# Substitutions in a minibinder against an Escherichia coli acyltransferase

Target acyltransferase sequence, possibly a single domain: MFASGVQIRTTDSHSITDMDGNRINPAKNISIGDKCWIGLDALIMKGAFIPDETIVGARATVTGKFSERNIIIAGTPAKIIKTGVKWDRRLL

Starting minibinder sequence, 89 residues: LKLLVKRRLEDIIRNVDEKNRTYRLSDTFILEITFDKDANDYDFELTYTDKNDPSRKTVLRVIGDKSLDNWKSLAITHFKKFIDQFLPN

Backbone model:
Amino acid sequence: MFASGVQIRTTDSHSITDMDGNRINPAKNISIGDKCWIGLDALIMKGAFIPDETIVGARATVTGKFSERNIIIAGTPAKIIKTGVKWDRRLL
Amino acid sequence: LKLLVKRRLEDIIRNVDEKNRTYRLSDTFILEITFDKDANDYDFELTYTDKNDPSRKTVLRVIGDKSLDNWKSLAITHFKKFIDQFLPN
Repeated sequence: MFASGVQIRTTDSHSITDMDGNRINPAKNISIGDKCWIGLDALIMKGAFIPDETIVGARATVTGKFSERNIIIAGTPAKIIKTGVKWDRRLL
Repeated sequence: LKLLVKRRLEDIIRNVDEKNRTYRLSDTFILEITFDKDANDYDFELTYTDKNDPSRKTVLRVIGDKSLDNWKSLAITHFKKFIDQFLPN
């Protein structure tokens, strides 16, 4: 489930080079697992791996790879803030 | 309706032409494509508008470039998941 304003970016759109002019910021794949809840205005950056049943906090910037399912990740850069969770689209 | 929206989205993304374009996929989905010739990348913006409250919009953006071999498939995969959250089976 994507909240509004989510961006998925496999590229930085421009080049960063070393002093010899070799590009050092290539595009990278992104993987978002099943049954994820991606929070309002979250930014999913190149190379991100989000496991199944992950909650991404509002305005989180996800740059890294996470291996544990059923987690909450949040912040800039996103880090695990809670484990062993599920989410429900219903208001209980 | 879900399959028609997904199929049309897929066909549009697979056939992008380095131009800015806007497609109405249905009464509730608009796909906006911006091509940046300097960056050689595409900015895809898919907007869902709620039938019951047209002021409520949900937007997903996917930005990718040709240097990633599966960039089209990646965009298509995420947009299909987005469509699935708003349309019945």

The site centres on a target strand, Val6 to Arg9, flanked by loops that include Phe2, Thr10 and Ala27 to Asp34. The binder's fourth strand pairs with it, while the binder's second helix lies against target Phe2, Ile8, Ile30 and Ile32. No binder here has been made or assayed, and all structures and binding effects are computed. Each step substitutes binder residues in the current lead, the best design up to that point.

## The helix and the paired strand

Step 1 changes leucine 74 to methionine and histidine 78 to tyrosine, both in the helix, and is predicted to bind better. Tyr78 keeps histidine's contacts with target Ile8 and Ile32, reaches Phe2, and hydrogen-bonds to the Ile32 backbone, which binder Lys81 releases. Met74 holds target Thr10 but loses Ile30. The larger ring plausibly covers more hydrophobic surface, though neither substitution is isolated. Both are carried forward.

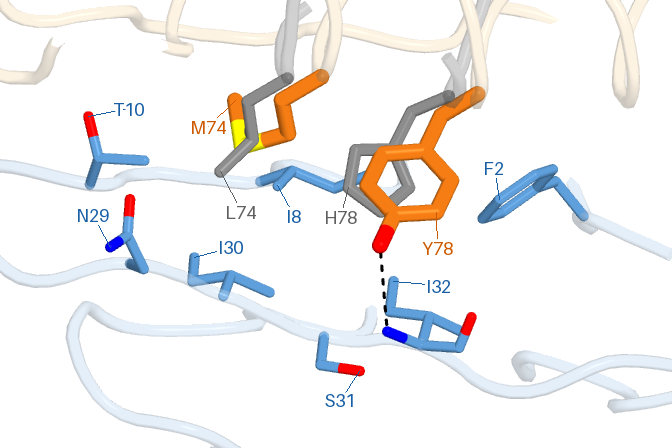
Leucine 74 to methionine and histidine 78 to tyrosine near target Phe2, Ile8, Thr10, Ile30 and Ile32, with old side chains gray, new ones orange and target residues blue. Each close-up shows one of several predicted models, with close polar atoms joined by dashes; the text goes by what most predictions agree on, which may be fewer bonds.

Step 2, isoleucine 63 to lysine in the strand, is predicted to bind worse. Isoleucine rests on target Arg9 and pairs with the Ile8 and Thr10 backbones. The variant docks differently, with Lys63 bonding to target Asp34 and Asp52 and lying near Arg69. A positive charge beside Arg9 may disfavor the original pose, and the lead is unchanged.

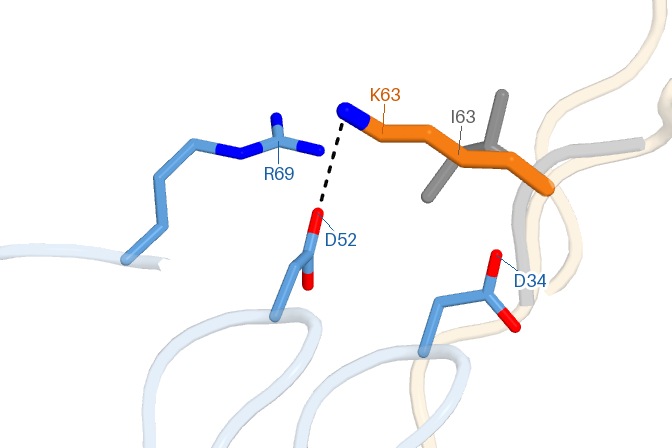
Isoleucine 63 to lysine near target Asp34, Asp52 and Arg69, with the old binder overlaid on the new pose.

Step 3 combines asparagine 70 to tyrosine, in a loop, with tyrosine 78 to arginine and lysine 81 to leucine, and is predicted to bind far worse. No reliable pose emerges, and the set is dropped. Asn70 only grazes target Asn29 in the lead, so likelier causes are the charge placed against target Phe2, Ile8 and Ile32 and the removal of Lys81's salt bridge to target Asp34.

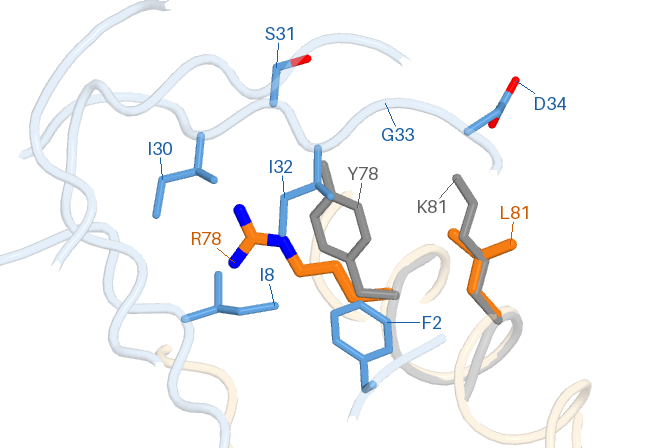
Tyrosine 78 to arginine and lysine 81 to leucine, overlaid on the earlier pose near target Phe2, Ile8, Ile32 and Asp34.

In step 4, leucine 60 to arginine with arginine 61 to glutamine is predicted to destabilize the complex. The binder strand slips by one residue: Arg60 inherits Arg61's backbone bonds to target Val6 and Ile8, and Gln61 lies on Ile8. The slip probably keeps the charge out of leucine's hydrophobic seat among target Phe2, Val6 and Ile8. Neither substitution is kept.

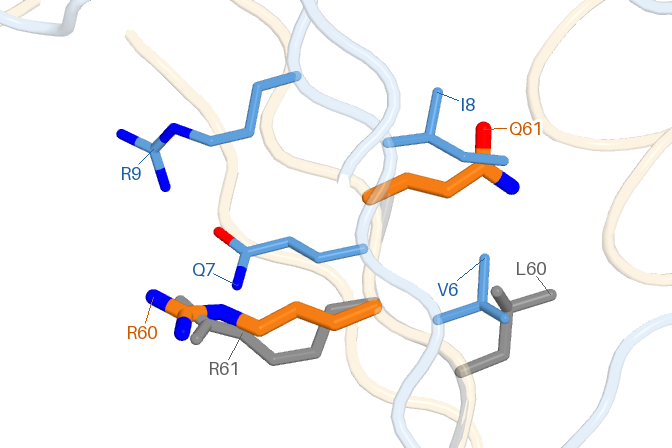
Leucine 60 to arginine and arginine 61 to glutamine along target Val6 to Arg9, with the old binder overlaid on the new pose.

## The hydrophobic patch and its margins

Step 5, tyrosine 78 to tryptophan, is predicted to stabilize the complex. The indole gives up the hydrogen bond to target Ile32 but touches Ile30 as well as Phe2, Ile8 and Ile32, while binder Met74 shifts from target Thr10 to Asn29. Broad nonpolar coverage appears to matter more than that bond. This variant becomes the current lead.

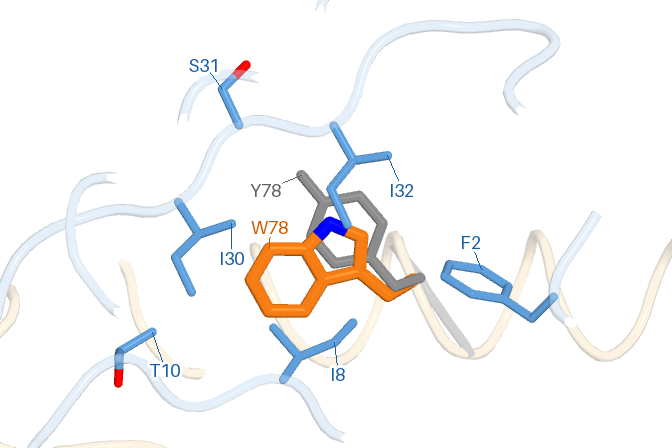
Tyrosine 78 to tryptophan among target Phe2, Ile8, Ile30 and Ile32.

With phenylalanine 82 to threonine in step 6, the design is predicted to bind worse. The small polar side chain scarcely reaches target Phe2, where the ring made firm contact, and binder Gln85 also stops packing there. Reduced hydrophobic character on this helix face may be responsible. Phe82 stays.

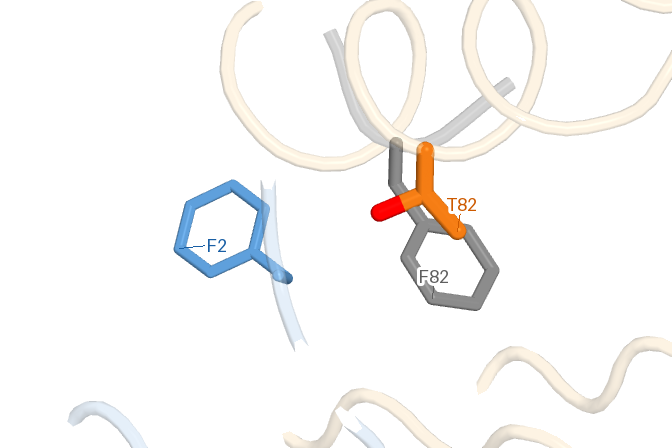
Phenylalanine 82 to threonine beside target Phe2.

Step 7, isoleucine 63 to leucine, leaves predicted binding about the same and is not adopted. Leucine still rests on target Arg9, trades Gln7 for Thr11, and loses one backbone pairing with Thr10. Either aliphatic shape seems acceptable.

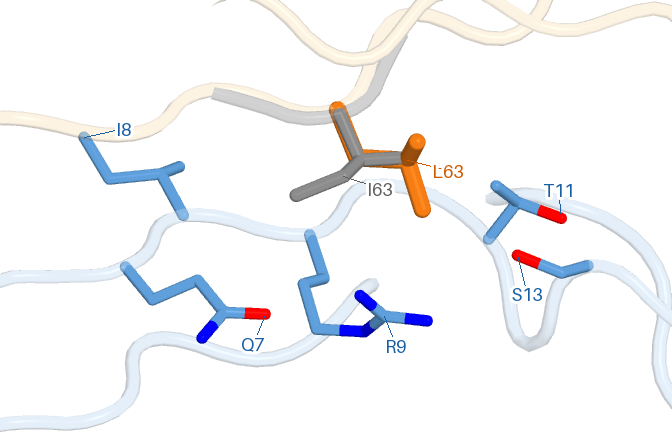
Isoleucine 63 to leucine near target Gln7, Ile8, Arg9 and Thr11.

Step 8 brings together glycine 64 to valine, serine 67 to phenylalanine and phenylalanine 82 to leucine, and is predicted to bind better. Val64, in the strand, only brushes target Thr10 and Thr11. Phe67, in a loop, lacks even serine's faint contact with target Ala27, and Leu82 touches Phe2 less than the ring does. The contacts do not explain the gain. All three enter the current lead.

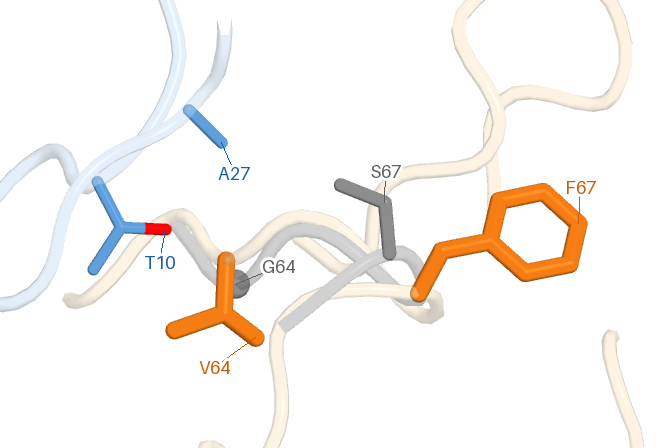
Glycine 64 to valine and serine 67 to phenylalanine near target Thr10 and Ala27.

Predicted binding hardly moves in step 9, alanine 39 to lysine with lysine 81 to arginine. Loop residue 39 meets target Ser13 either way. Arg81 preserves the salt bridge to target Asp34 and adds contact with Phe2 and hydrogen bonds to the Ile32 and Gly33 backbones, while binder Asp41 loses packing against target Thr11. The extra bonds bring no evident net benefit, and the lead stands.

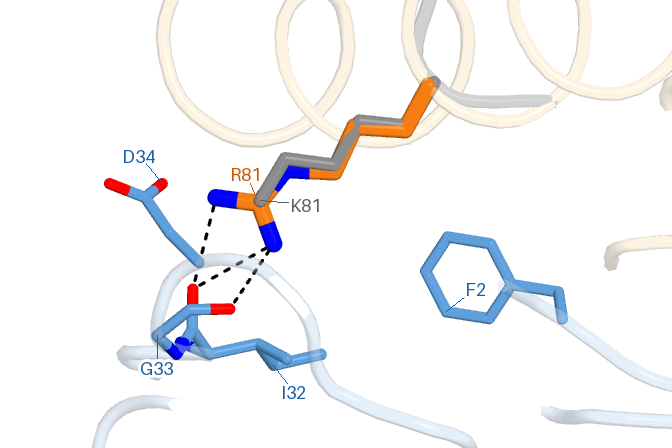
Lysine 81 to arginine near target Phe2, Ile32, Gly33 and Asp34.

Step 10 changes valine 59 to glutamate, leucine 60 to lysine and lysine 81 to asparagine, and is predicted to destabilize the complex severely. The variant has no dependable pose and is discarded. It alters the residue paired with target Ser4 and Gly5, charges the position facing Phe2, Val6 and Ile8, and removes the partner of Asp34. Any of these could contribute.

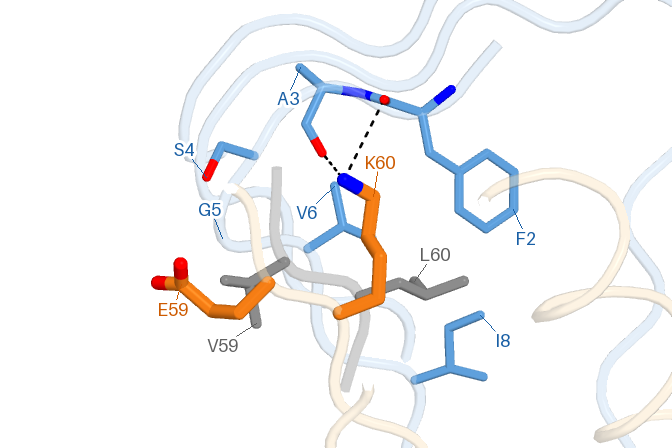
Valine 59 to glutamate and leucine 60 to lysine near target Phe2, Ser4, Gly5, Val6 and Ile8.

Leucine 82 to valine, step 11, makes little predicted difference and is not retained. Valine sits more closely against target Phe2, so snug contact here apparently counts for little. Since valine resembles threonine in size, polarity may have mattered in step 6, although the surrounding sequence differs.

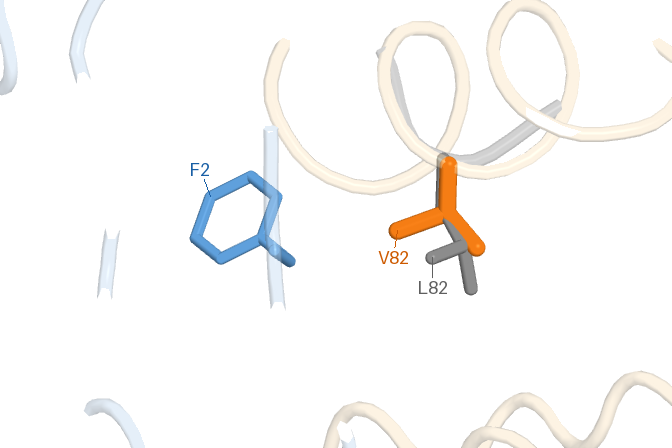
Leucine 82 to valine beside target Phe2.

## Along the strand and its neighbors

Step 12 pairs valine 59 to threonine with aspartate 65 to alanine and is predicted to bind about as well as the current lead, which remains. Thr59 keeps the backbone bonds to target Ser4 and Gly5 and adds another bond to Gly5. Ala65 loses target Ala27 but retains Thr11 and its backbone bond to Thr10. Both positions seem to act largely through their main chains.

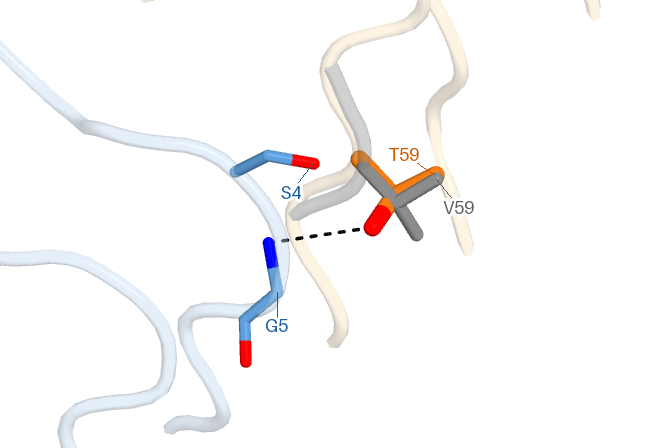
Valine 59 to threonine beside target Ser4 and Gly5.

For step 13, leucine 68 to alanine with leucine 82 to valine, the variant is predicted to bind worse and is set aside. In its loop, Leu68 spans target Thr10, Ala27, Lys28 and Asn29, whereas alanine merely grazes Asn29. Val82 again meets target Phe2 and is neutral alone, which points to the lost loop packing.

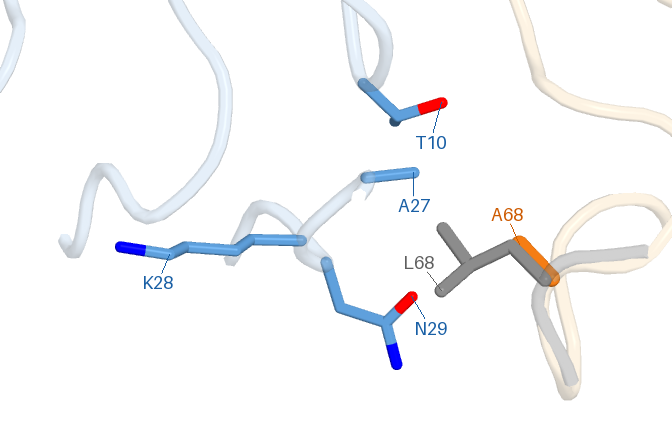
Leucine 68 to alanine near target Thr10, Ala27, Lys28 and Asn29.

Step 14 makes arginine 61 to glutamate, methionine 74 to valine and leucine 82 to isoleucine, and is predicted to destabilize the complex. Glu61 keeps the strand pairing, removes the like charge near target Arg9 and hydrogen-bonds to Gln7, while Ile82 contacts Phe2. The shorter Val74 only skims target Asn29, where methionine packs. That loss may outweigh the gains, but the causes cannot be separated. None is kept.

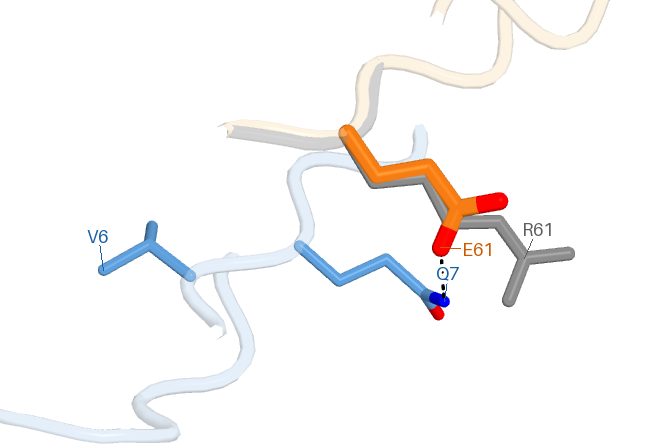
Arginine 61 to glutamate beside target Val6 and Gln7.

In step 15, valine 59 to threonine alone leaves predicted binding essentially unchanged and is not adopted. The backbone bonds to target Ser4 and Gly5 persist, without the extra bond of step 12. Both side chains are beta-branched, which probably suits the strand equally.

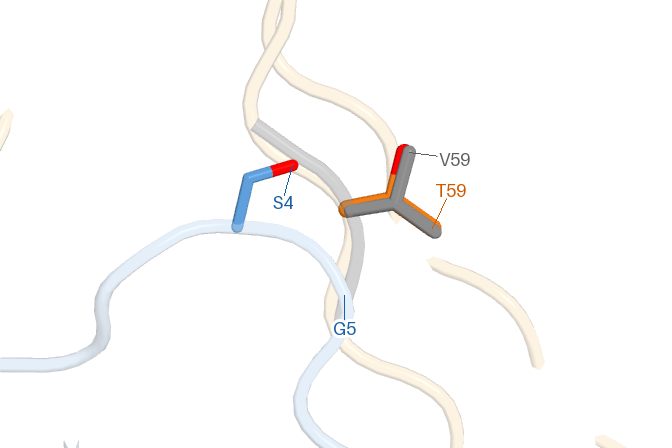
Valine 59 to threonine next to target Ser4 and Gly5.

Step 16, leucine 60 to glycine, is predicted to bind much worse, and Leu60 stays. Glycine loses target Phe2 and Ile8 and hardly reaches Val6. Binder Trp78 gains target Val6 but abandons Ile30 and Ile32, suggesting that Leu60 both fills the patch and holds the tryptophan in place.

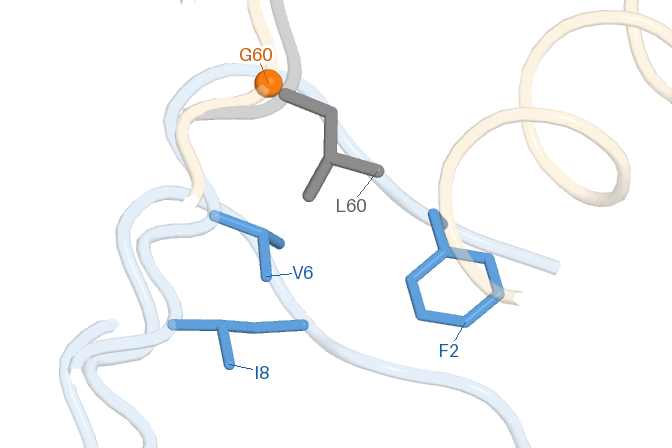
Leucine 60 to glycine near target Phe2, Val6 and Ile8.

## The assembled interface

The best design is the lead from step 8, carrying Val64, Phe67, Met74, Trp78 and Leu82. It has a confidently modelled interface and is predicted to bind far better than the starting design.

Its sequence: LKLLVKRRLEDIIRNVDEKNRTYRLSDTFILEITFDKDANDYDFELTYTDKNDPSRKTVLRVIVDKFLDNWKSMAITWFKKLIDQFLPN

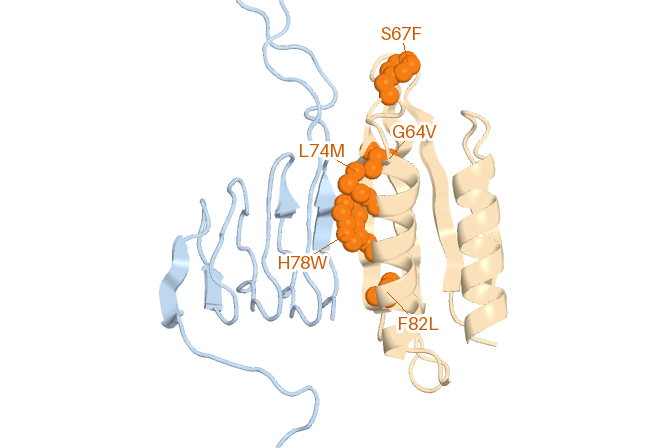
The whole final complex, with the target pale blue, the binder pale orange and side chains that differ from the start as orange spheres.

The predictions favor a binder strand, residues 59 to 63, paired in register with target Ser4 to Thr10. Leucine at 60 and a large aromatic at 78, with tryptophan the best tried, cover target Phe2, Val6, Ile8, Ile30 and Ile32. A leucine-sized side chain at 68 suits the target's Ala27 to Asn29 loop, and an aliphatic one at 63 suits Arg9. Less certainly, the predictions favor lysine or arginine at 81 opposite target Asp34, a long nonpolar residue at 74 and a hydrophobic one at 82. They argue against glycine at 60, lysine at 63, alanine at 68 and threonine at 82, and probably against any positive charge at 60 or 78.